# Designing a minibinder against an ArsR-type protein

The target is a bacterial HTH arsR-type domain-containing protein.

Target sequence: MAVHKKEAFSQAEQDLAAFAKALAHPARIAILKVLAEKCECICGEIVEILPLAQSTVSQHLKELKEAGLISGSIDGPRSCYCINYEAFKKMGSSFQGLMDAMKDPGTKCC

Starting binder sequence: GVEEYERRYRAIERMVNNGEGSALDQLMAMLSFALELRAAEEAERSAENRRRIRELRRRLARLWERLEAQQ

The predicted pose of the binder on its target:
């Protein structure tokens, strides 16, 4: 019998876990930081960014898009991938909530 | 020019080979440069210089795959 842990968890816990999973690779963090630093989208066919690395870079962009951290639009002959700042705002608040729960209570608990 | 791009490629390759900076620093440098090279190839009018830029893009792609395999 398969274990169905998603049904046992709140939507907020599931969303935060998906957000963390999408960030769990240095290449995906690099992509996000470059997009944020340049204040630009990555446009064009994914294969045209790095022709021989197409499987790795395109997979990372796909994973970021499927997690909602970048949004893709097709306007004319090229796709553009831009940071979804609203998604980061929402998940940043959720992540901060988790971090707040982890604050060291001093010697009270141990 | 293209000679500047060739010099920058070699600097990134040295950074990766020598373990300079974090893997994140190296990936960010490579991606930023890849975007510049794509734009440069599209804008380049000289067939020879376009070929040289395309070759740099291929070398950079192989370097990226090598770095990811090491992670």

All structures here are computed models of binder and target together, and all outcomes are predictions rather than measurements.

## 1. Leu24Pro+Arg38Ala

Q: On binder helix 2, Leu24 rests against the target's Ile29 and Ala30. Binder Arg38 hydrogen-bonds to the backbone of target Cys43, touches Glu48 and lies near the like-charged Arg78. What does Leu24Pro+Arg38Ala do?

A: The pair is predicted to be damaging, and the model finds no reliable binding position. Proline lacks the backbone NH that a helix uses for hydrogen bonding, so it may distort helix 2, though the alanine could also contribute.

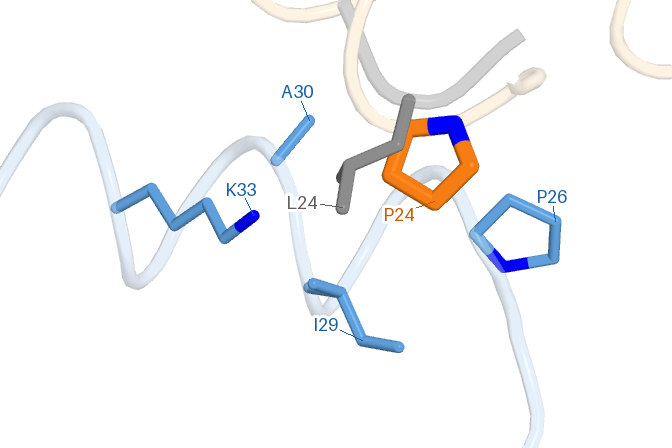
Leu24Pro near target Ile29 and Ala30, with the old side chain gray, the new one orange and target residues blue. These views use one predicted model apiece and draw its polar contacts as dashes; a bond that most other predictions lack is treated as absent in the text.

## 2. Met28Glu+Arg38Trp+Glu68Arg

Q: Binder Met28, on helix 2, covers target Ala30, Lys33 and Val34. Binder Arg38 meets target Cys43 and Glu48, while Glu68, on binder helix 3, hydrogen-bonds to target His60. How does Met28Glu+Arg38Trp+Glu68Arg fare?

A: This variant is expected to be a weaker binder than the start, and its placement is uncertain. Charge on a largely nonpolar patch, a bulky ring and a charge reversal beside the histidine are all possible causes.

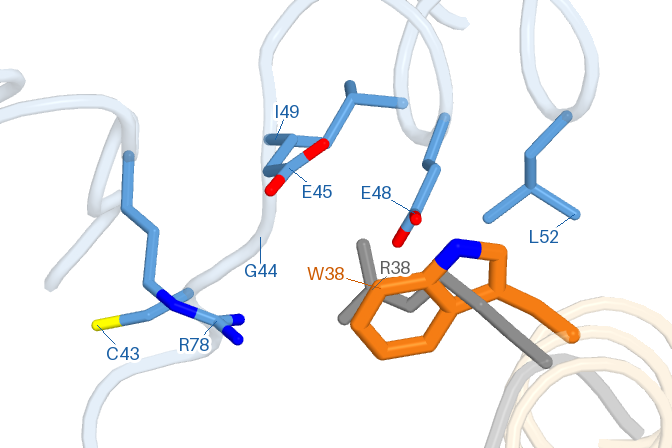
Arg38Trp with target Cys43, Glu48, Ile49 and Arg78.

## 3. Leu27Val+Arg38Lys+Glu68Asp

Q: Leu27, on binder helix 2, lies against target Pro26 and Ala27, while binder Arg38 and Glu68 hydrogen-bond to target Cys43 and His60, respectively. What follows from Leu27Val+Arg38Lys+Glu68Asp?

A: The set is predicted to be harmful, and no dependable complex emerges. Each mutation keeps its chemical class but shortens the side chain, so lost reach may be the problem.

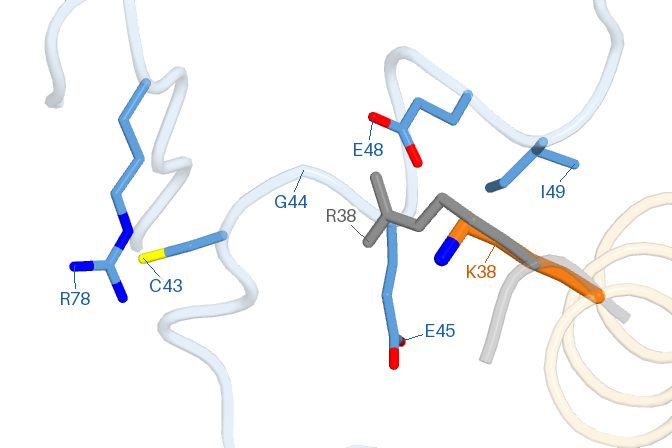
Arg38Lys beside target Cys43, Glu48 and Arg78.

## 4. Leu27Ile+Leu35Pro

Q: Binder Leu27 touches target Pro26 and Ala27. Two turns along the same helix, Leu35 meets target Lys38 and Ile42. What is the effect of Leu27Ile+Leu35Pro?

A: A much weaker binder is expected, with no settled position on the target. A proline in the middle of helix 2 probably disrupts it, although the isoleucine is not tested separately.

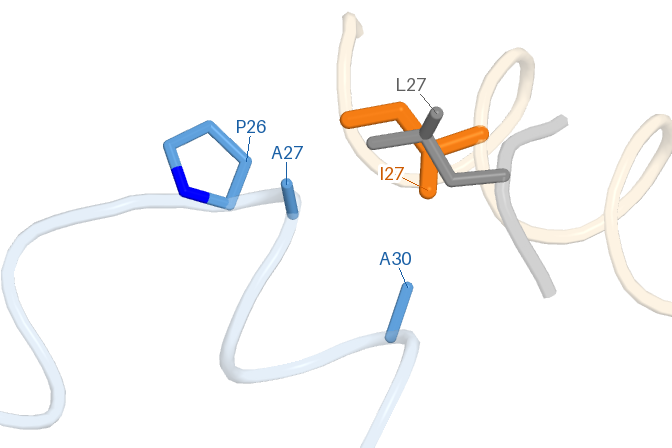
Leu27Ile with target Pro26, Ala27 and Ala30.

## 5. Ser32Met+Arg57Asn+Trp64Gln

Q: Ser32, on binder helix 2, grazes target Val34 and Lys38. On binder helix 3, Arg57 hydrogen-bonds to the backbone of target Glu48 and touches Pro51, while Trp64 covers target Leu50 and Val57 and hydrogen-bonds to Thr56. How does Ser32Met+Arg57Asn+Trp64Gln compare with the start?

A: It is predicted to be severely damaging, and its contacts cannot be read reliably. Losing the large tryptophan ring from a nonpolar surface is a plausible cause, as is the shorter reach of asparagine.

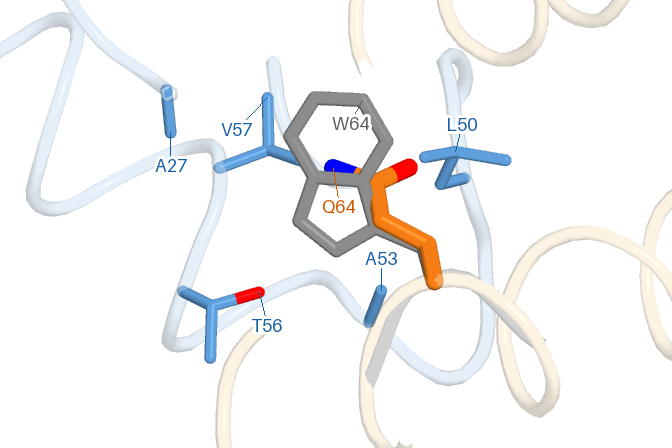
Trp64Gln, overlaid on the earlier design's pose, with target Leu50, Thr56 and Val57.

## 6. Leu31Trp+Glu68Asn

Q: Binder Leu31, midway along helix 2, sits against target Ile31 and Val34, and binder Glu68 pairs with target His60. What happens with Leu31Trp+Glu68Asn?

A: The variant is expected to be a far weaker binder, and the model cannot place it with confidence. Tryptophan may be too large for the space leucine fills, and asparagine may fall short of the histidine.

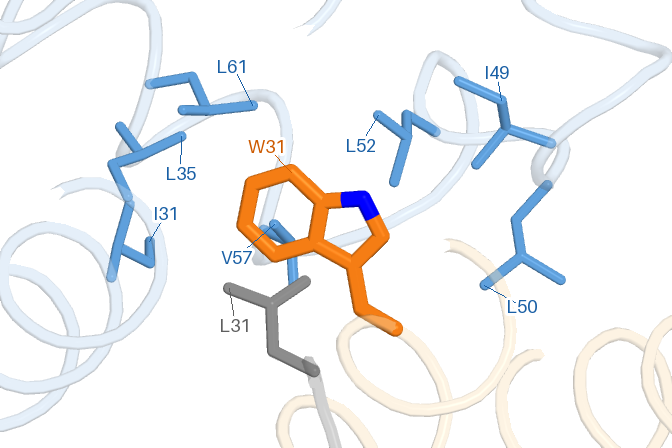
Leu31Trp among target Ile31, Ile49, Leu50 and Val57.

## 7. Leu31Glu+Arg57Val

Q: Leu31Glu+Arg57Val replaces the binder leucine facing target Ile31 and Val34, and the arginine reaching target Glu48 and Pro51. What is the prediction?

A: These mutations are predicted to be very harmful, leaving the bound arrangement unclear. Burying a carboxylate among nonpolar groups is probably costly, and valine's side chain cannot donate a hydrogen bond.

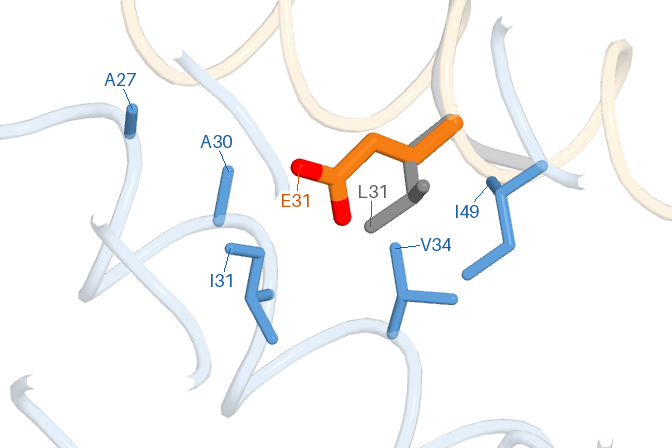
Leu31Glu, overlaid on the earlier design's pose, with target Ala30, Ile31 and Val34.

## 8. Ala23Asn+Leu35Ala+Ala61Gly

Q: On binder helix 2, Ala23 has no consistent target contact and Leu35 touches target Lys38 and Ile42. On helix 3, Ala61 meets target Leu50 and Leu52. Where does Ala23Asn+Leu35Ala+Ala61Gly lead?

A: It is expected to be a much weaker binder, with no trustworthy complex to inspect. Trimming Leu35 to a methyl group may remove useful nonpolar contact, but the three effects cannot be separated.

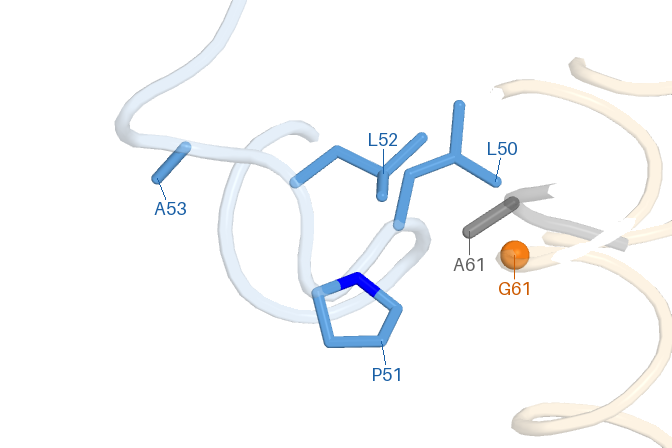
Ala61Gly beside target Leu50, Pro51, Leu52 and Ala53.

## 9. Asn17Asp+Arg57Leu+Glu65Arg

Q: Asn17, on binder helix 1, makes no lasting target contact. On helix 3, Arg57 engages target Glu48 and Pro51, and Glu65 brushes target Leu52 and Thr56. How does Asn17Asp+Arg57Leu+Glu65Arg do?

A: The combination is predicted to be damaging, and its docking is uncertain. Leucine cannot reproduce arginine's hydrogen bond to the target backbone, which may matter alongside the altered charges.

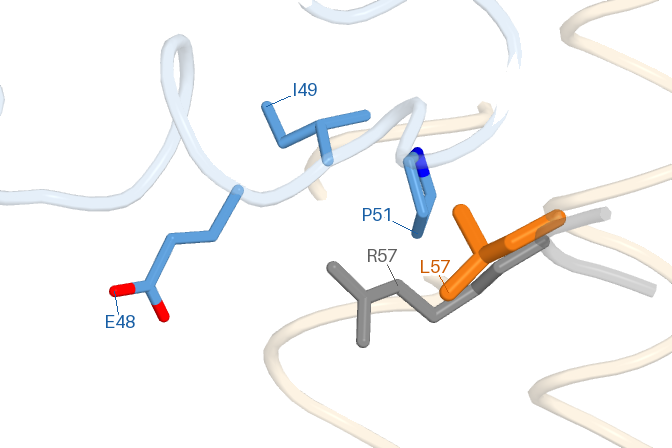
Arg57Leu with target Glu48, Ile49 and Pro51.

## 10. Leu24Phe+Met28Gln

Q: Binder Leu24 touches target Ile29 and Ala30, and binder Met28 spans target Ala30, Lys33 and Val34. What comes of Leu24Phe+Met28Gln?

A: A weaker binder is expected, so the start remains the best design so far. No convincing complex is available to explain why. The rigid phenyl ring may crowd the target helix, perhaps fitting especially poorly beside a polar glutamine.

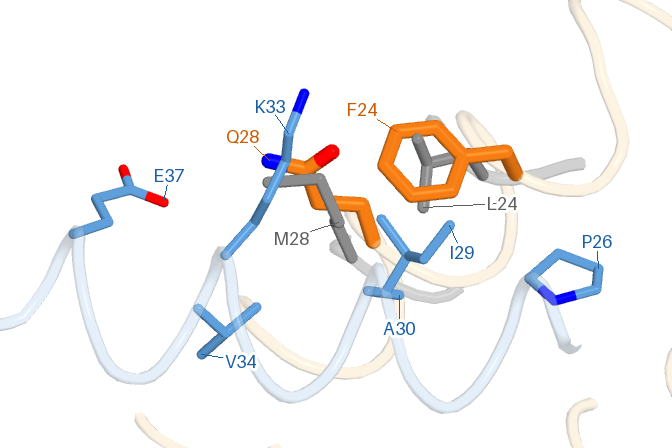
Leu24Phe+Met28Gln facing target Ile29, Ala30, Lys33 and Val34.

## 11. Leu27Tyr+Arg38Met

Q: Binder Leu27 lies on target Pro26 and Ala27, while binder Arg38 contacts target Cys43 and Glu48, close to Arg78. What does Leu27Tyr+Arg38Met bring?

A: This variant is expected to be a far stronger binder and becomes the best design so far. Tyr27 keeps leucine's contacts and adds target His25. Met38 gives up the backbone hydrogen bond and rests against target Glu48 and Ile49. Binder Leu35 also gains target Ile49, and binder Glu68 gains target Thr56. The broader aromatic surface may explain the gain, possibly aided by less charge repulsion, but neither mutation is tested alone.

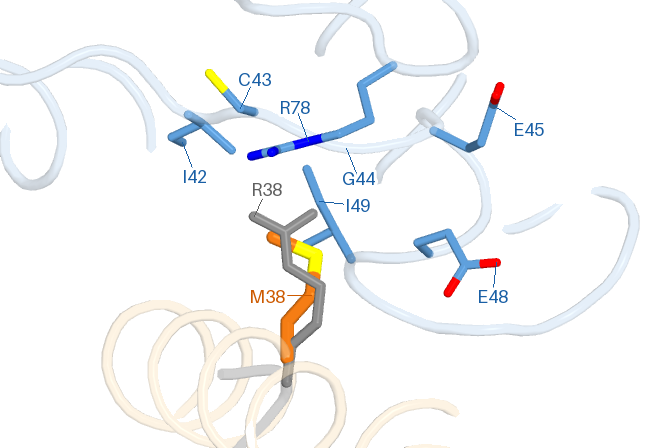
Arg38Met with target Cys43, Glu48, Ile49 and Arg78.

## 12. Leu24Val+Arg58Lys+Arg62Phe

Q: In variant 11, binder Leu24 meets target Ile29 and Ala30. On helix 3, Arg58 only skims target Pro51, as Arg62 does target Leu52. What does adding Leu24Val+Arg58Lys+Arg62Phe do?

A: The set is predicted to be advantageous, and all three mutations carry forward. Val24 retains both contacts and adds target Pro26, which binder Gln71 now reaches too. Neither Lys58 nor Phe62 holds a consistent target contact in this model. The compact valine may let this end of the binder settle closer, though indirect effects from the other two remain possible.

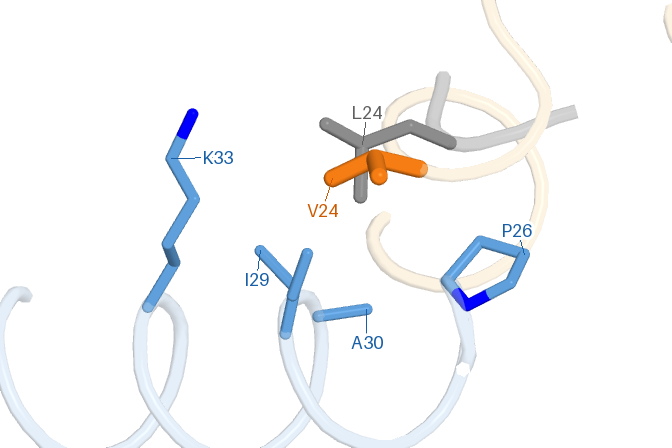
Leu24Val beside target Pro26, Ile29 and Ala30.

## 13. Met28Ile+Arg57Lys

Q: In variant 12, binder Met28 still covers target Ala30, Lys33 and Val34, and binder Arg57 holds the target's Glu48 backbone and Pro51. How does Met28Ile+Arg57Lys compare?

A: It is predicted to be highly damaging and is not kept. The model gives no firm placement. Isoleucine branches near the backbone and may fit poorly where flexible methionine lies, while lysine may miss the geometry of arginine's hydrogen bond.

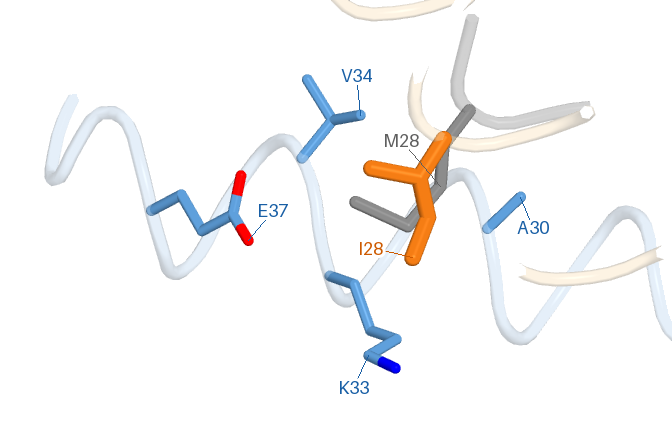
Met28Ile with target Ala30, Lys33 and Val34.

## 14. Leu35Val+Glu68Thr

Q: Binder Leu35 contacts target Lys38 and Ile42. Binder Glu68 now hydrogen-bonds to both His25 and His60 of the target and touches Thr56. What results from Leu35Val+Glu68Thr?

A: A much weaker binder is expected, so variant 12 stays the best design so far. Val35 keeps only target Ile42, and Thr68 merely grazes target His25, with both hydrogen bonds gone. The shorter side chains probably cannot span the gap to their partners.

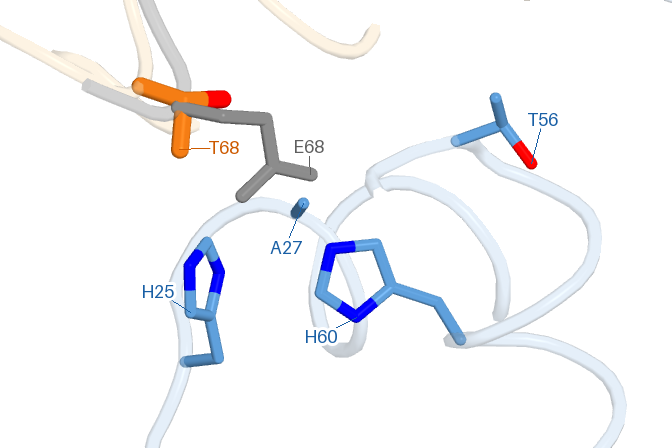
Glu68Thr near target His25, Thr56 and His60.

## 15. Met38Arg+Glu42Arg+Ala61Gly

Q: Binder Met38 rests on target Glu48, while Glu42, further along helix 2, has no regular target partner. Binder Ala61 touches target Leu50 and Leu52. What is predicted for Met38Arg+Glu42Arg+Ala61Gly?

A: Together they are predicted to be helpful, giving a new best design so far. The restored Arg38 only brushes target residues 42 to 45 and Ile49, Arg42 finds no steady partner, and Gly61 lightly touches target Leu50, Pro51 and Ala53. These contacts do not explain the gain. Added positive charge might complement target Glu45 and Glu48 at a distance.

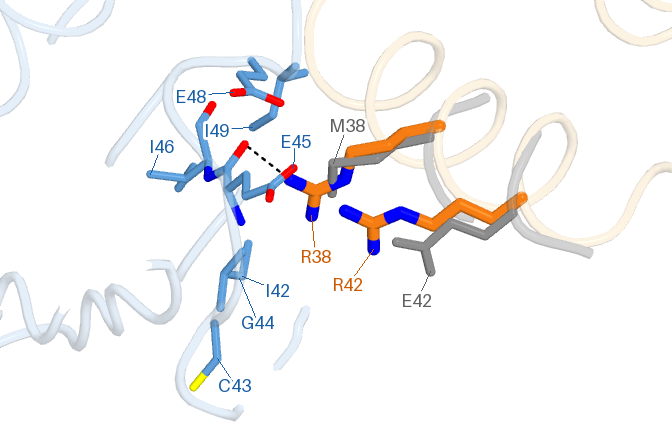
Met38Arg+Glu42Arg with target Ile42, Glu45, Glu48 and Ile49.

## 16. Tyr27Phe+Met28Gln+Lys58Arg

Q: In variant 15, binder Tyr27 covers target His25, Pro26, Ala27 and Ala30. Binder Met28 spans target Ala30, Lys33 and Val34, and binder Lys58 leans on target Leu52. How does Tyr27Phe+Met28Gln+Lys58Arg fare?

A: The set is predicted to be tolerated, with about the same result, and is not carried forward. Phe27 keeps all of tyrosine's partners except target Ala30, Gln28 touches only target Lys33, and Arg58 retains target Leu52. This suggests that the ring at binder position 27 matters more than its hydroxyl. It also makes Leu24Phe the likelier problem in variant 10, although the backgrounds differ.

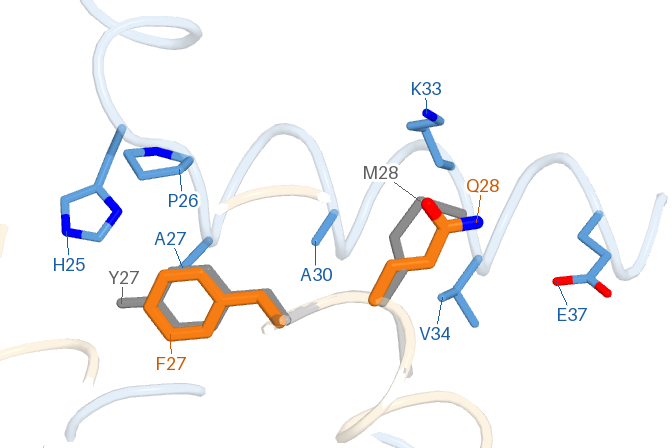
Tyr27Phe+Met28Gln facing target His25, Pro26, Ala30 and Lys33.

## What this target wants from a binder

The best design overall is variant 15, which is expected to be a far stronger binder than the start. It carries Leu24Val+Leu27Tyr+Glu42Arg+Arg58Lys+Ala61Gly+Arg62Phe, with position 38 back at arginine.

Final binder sequence: GVEEYERRYRAIERMVNNGEGSAVDQYMAMLSFALELRAAERAERSAENRRRIRELRKRLGFLWERLEAQQ

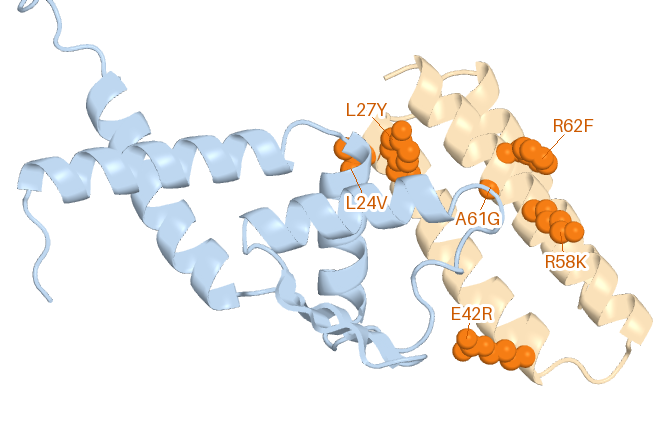
The final complex, with the target pale blue, the binder pale orange and side chains that differ from the start as orange spheres.

Because the mutations come in groups, preferences at single positions are inferences. On binder helix 2, the predictions favor a largely nonpolar face: a compact valine at 24 against target Pro26, Ile29 and Ala30, and an aromatic ring at 27 over target His25 to Ala27. They favor leucine at 31 against target Ile31 and Val34, and at 35 against target Lys38, Ile42 and Ile49. Binder position 28 suits a flexible chain such as methionine, while 38 accepts methionine or arginine, depending on the accompanying mutations.

On binder helix 3, the predictions favor keeping Arg57 for the target's Glu48 backbone, Trp64 for the nonpolar surface around target Leu50 and Val57, and Glu68 for target His25 and His60. Alanine or glycine can serve at binder position 61.

The predictions argue against proline within helix 2, charge or great bulk at 31, a large ring at 24, and glutamate or isoleucine at 28. They also disfavor shorter side chains at 35, 57, 64 and 68, even where the replacement is chemically similar.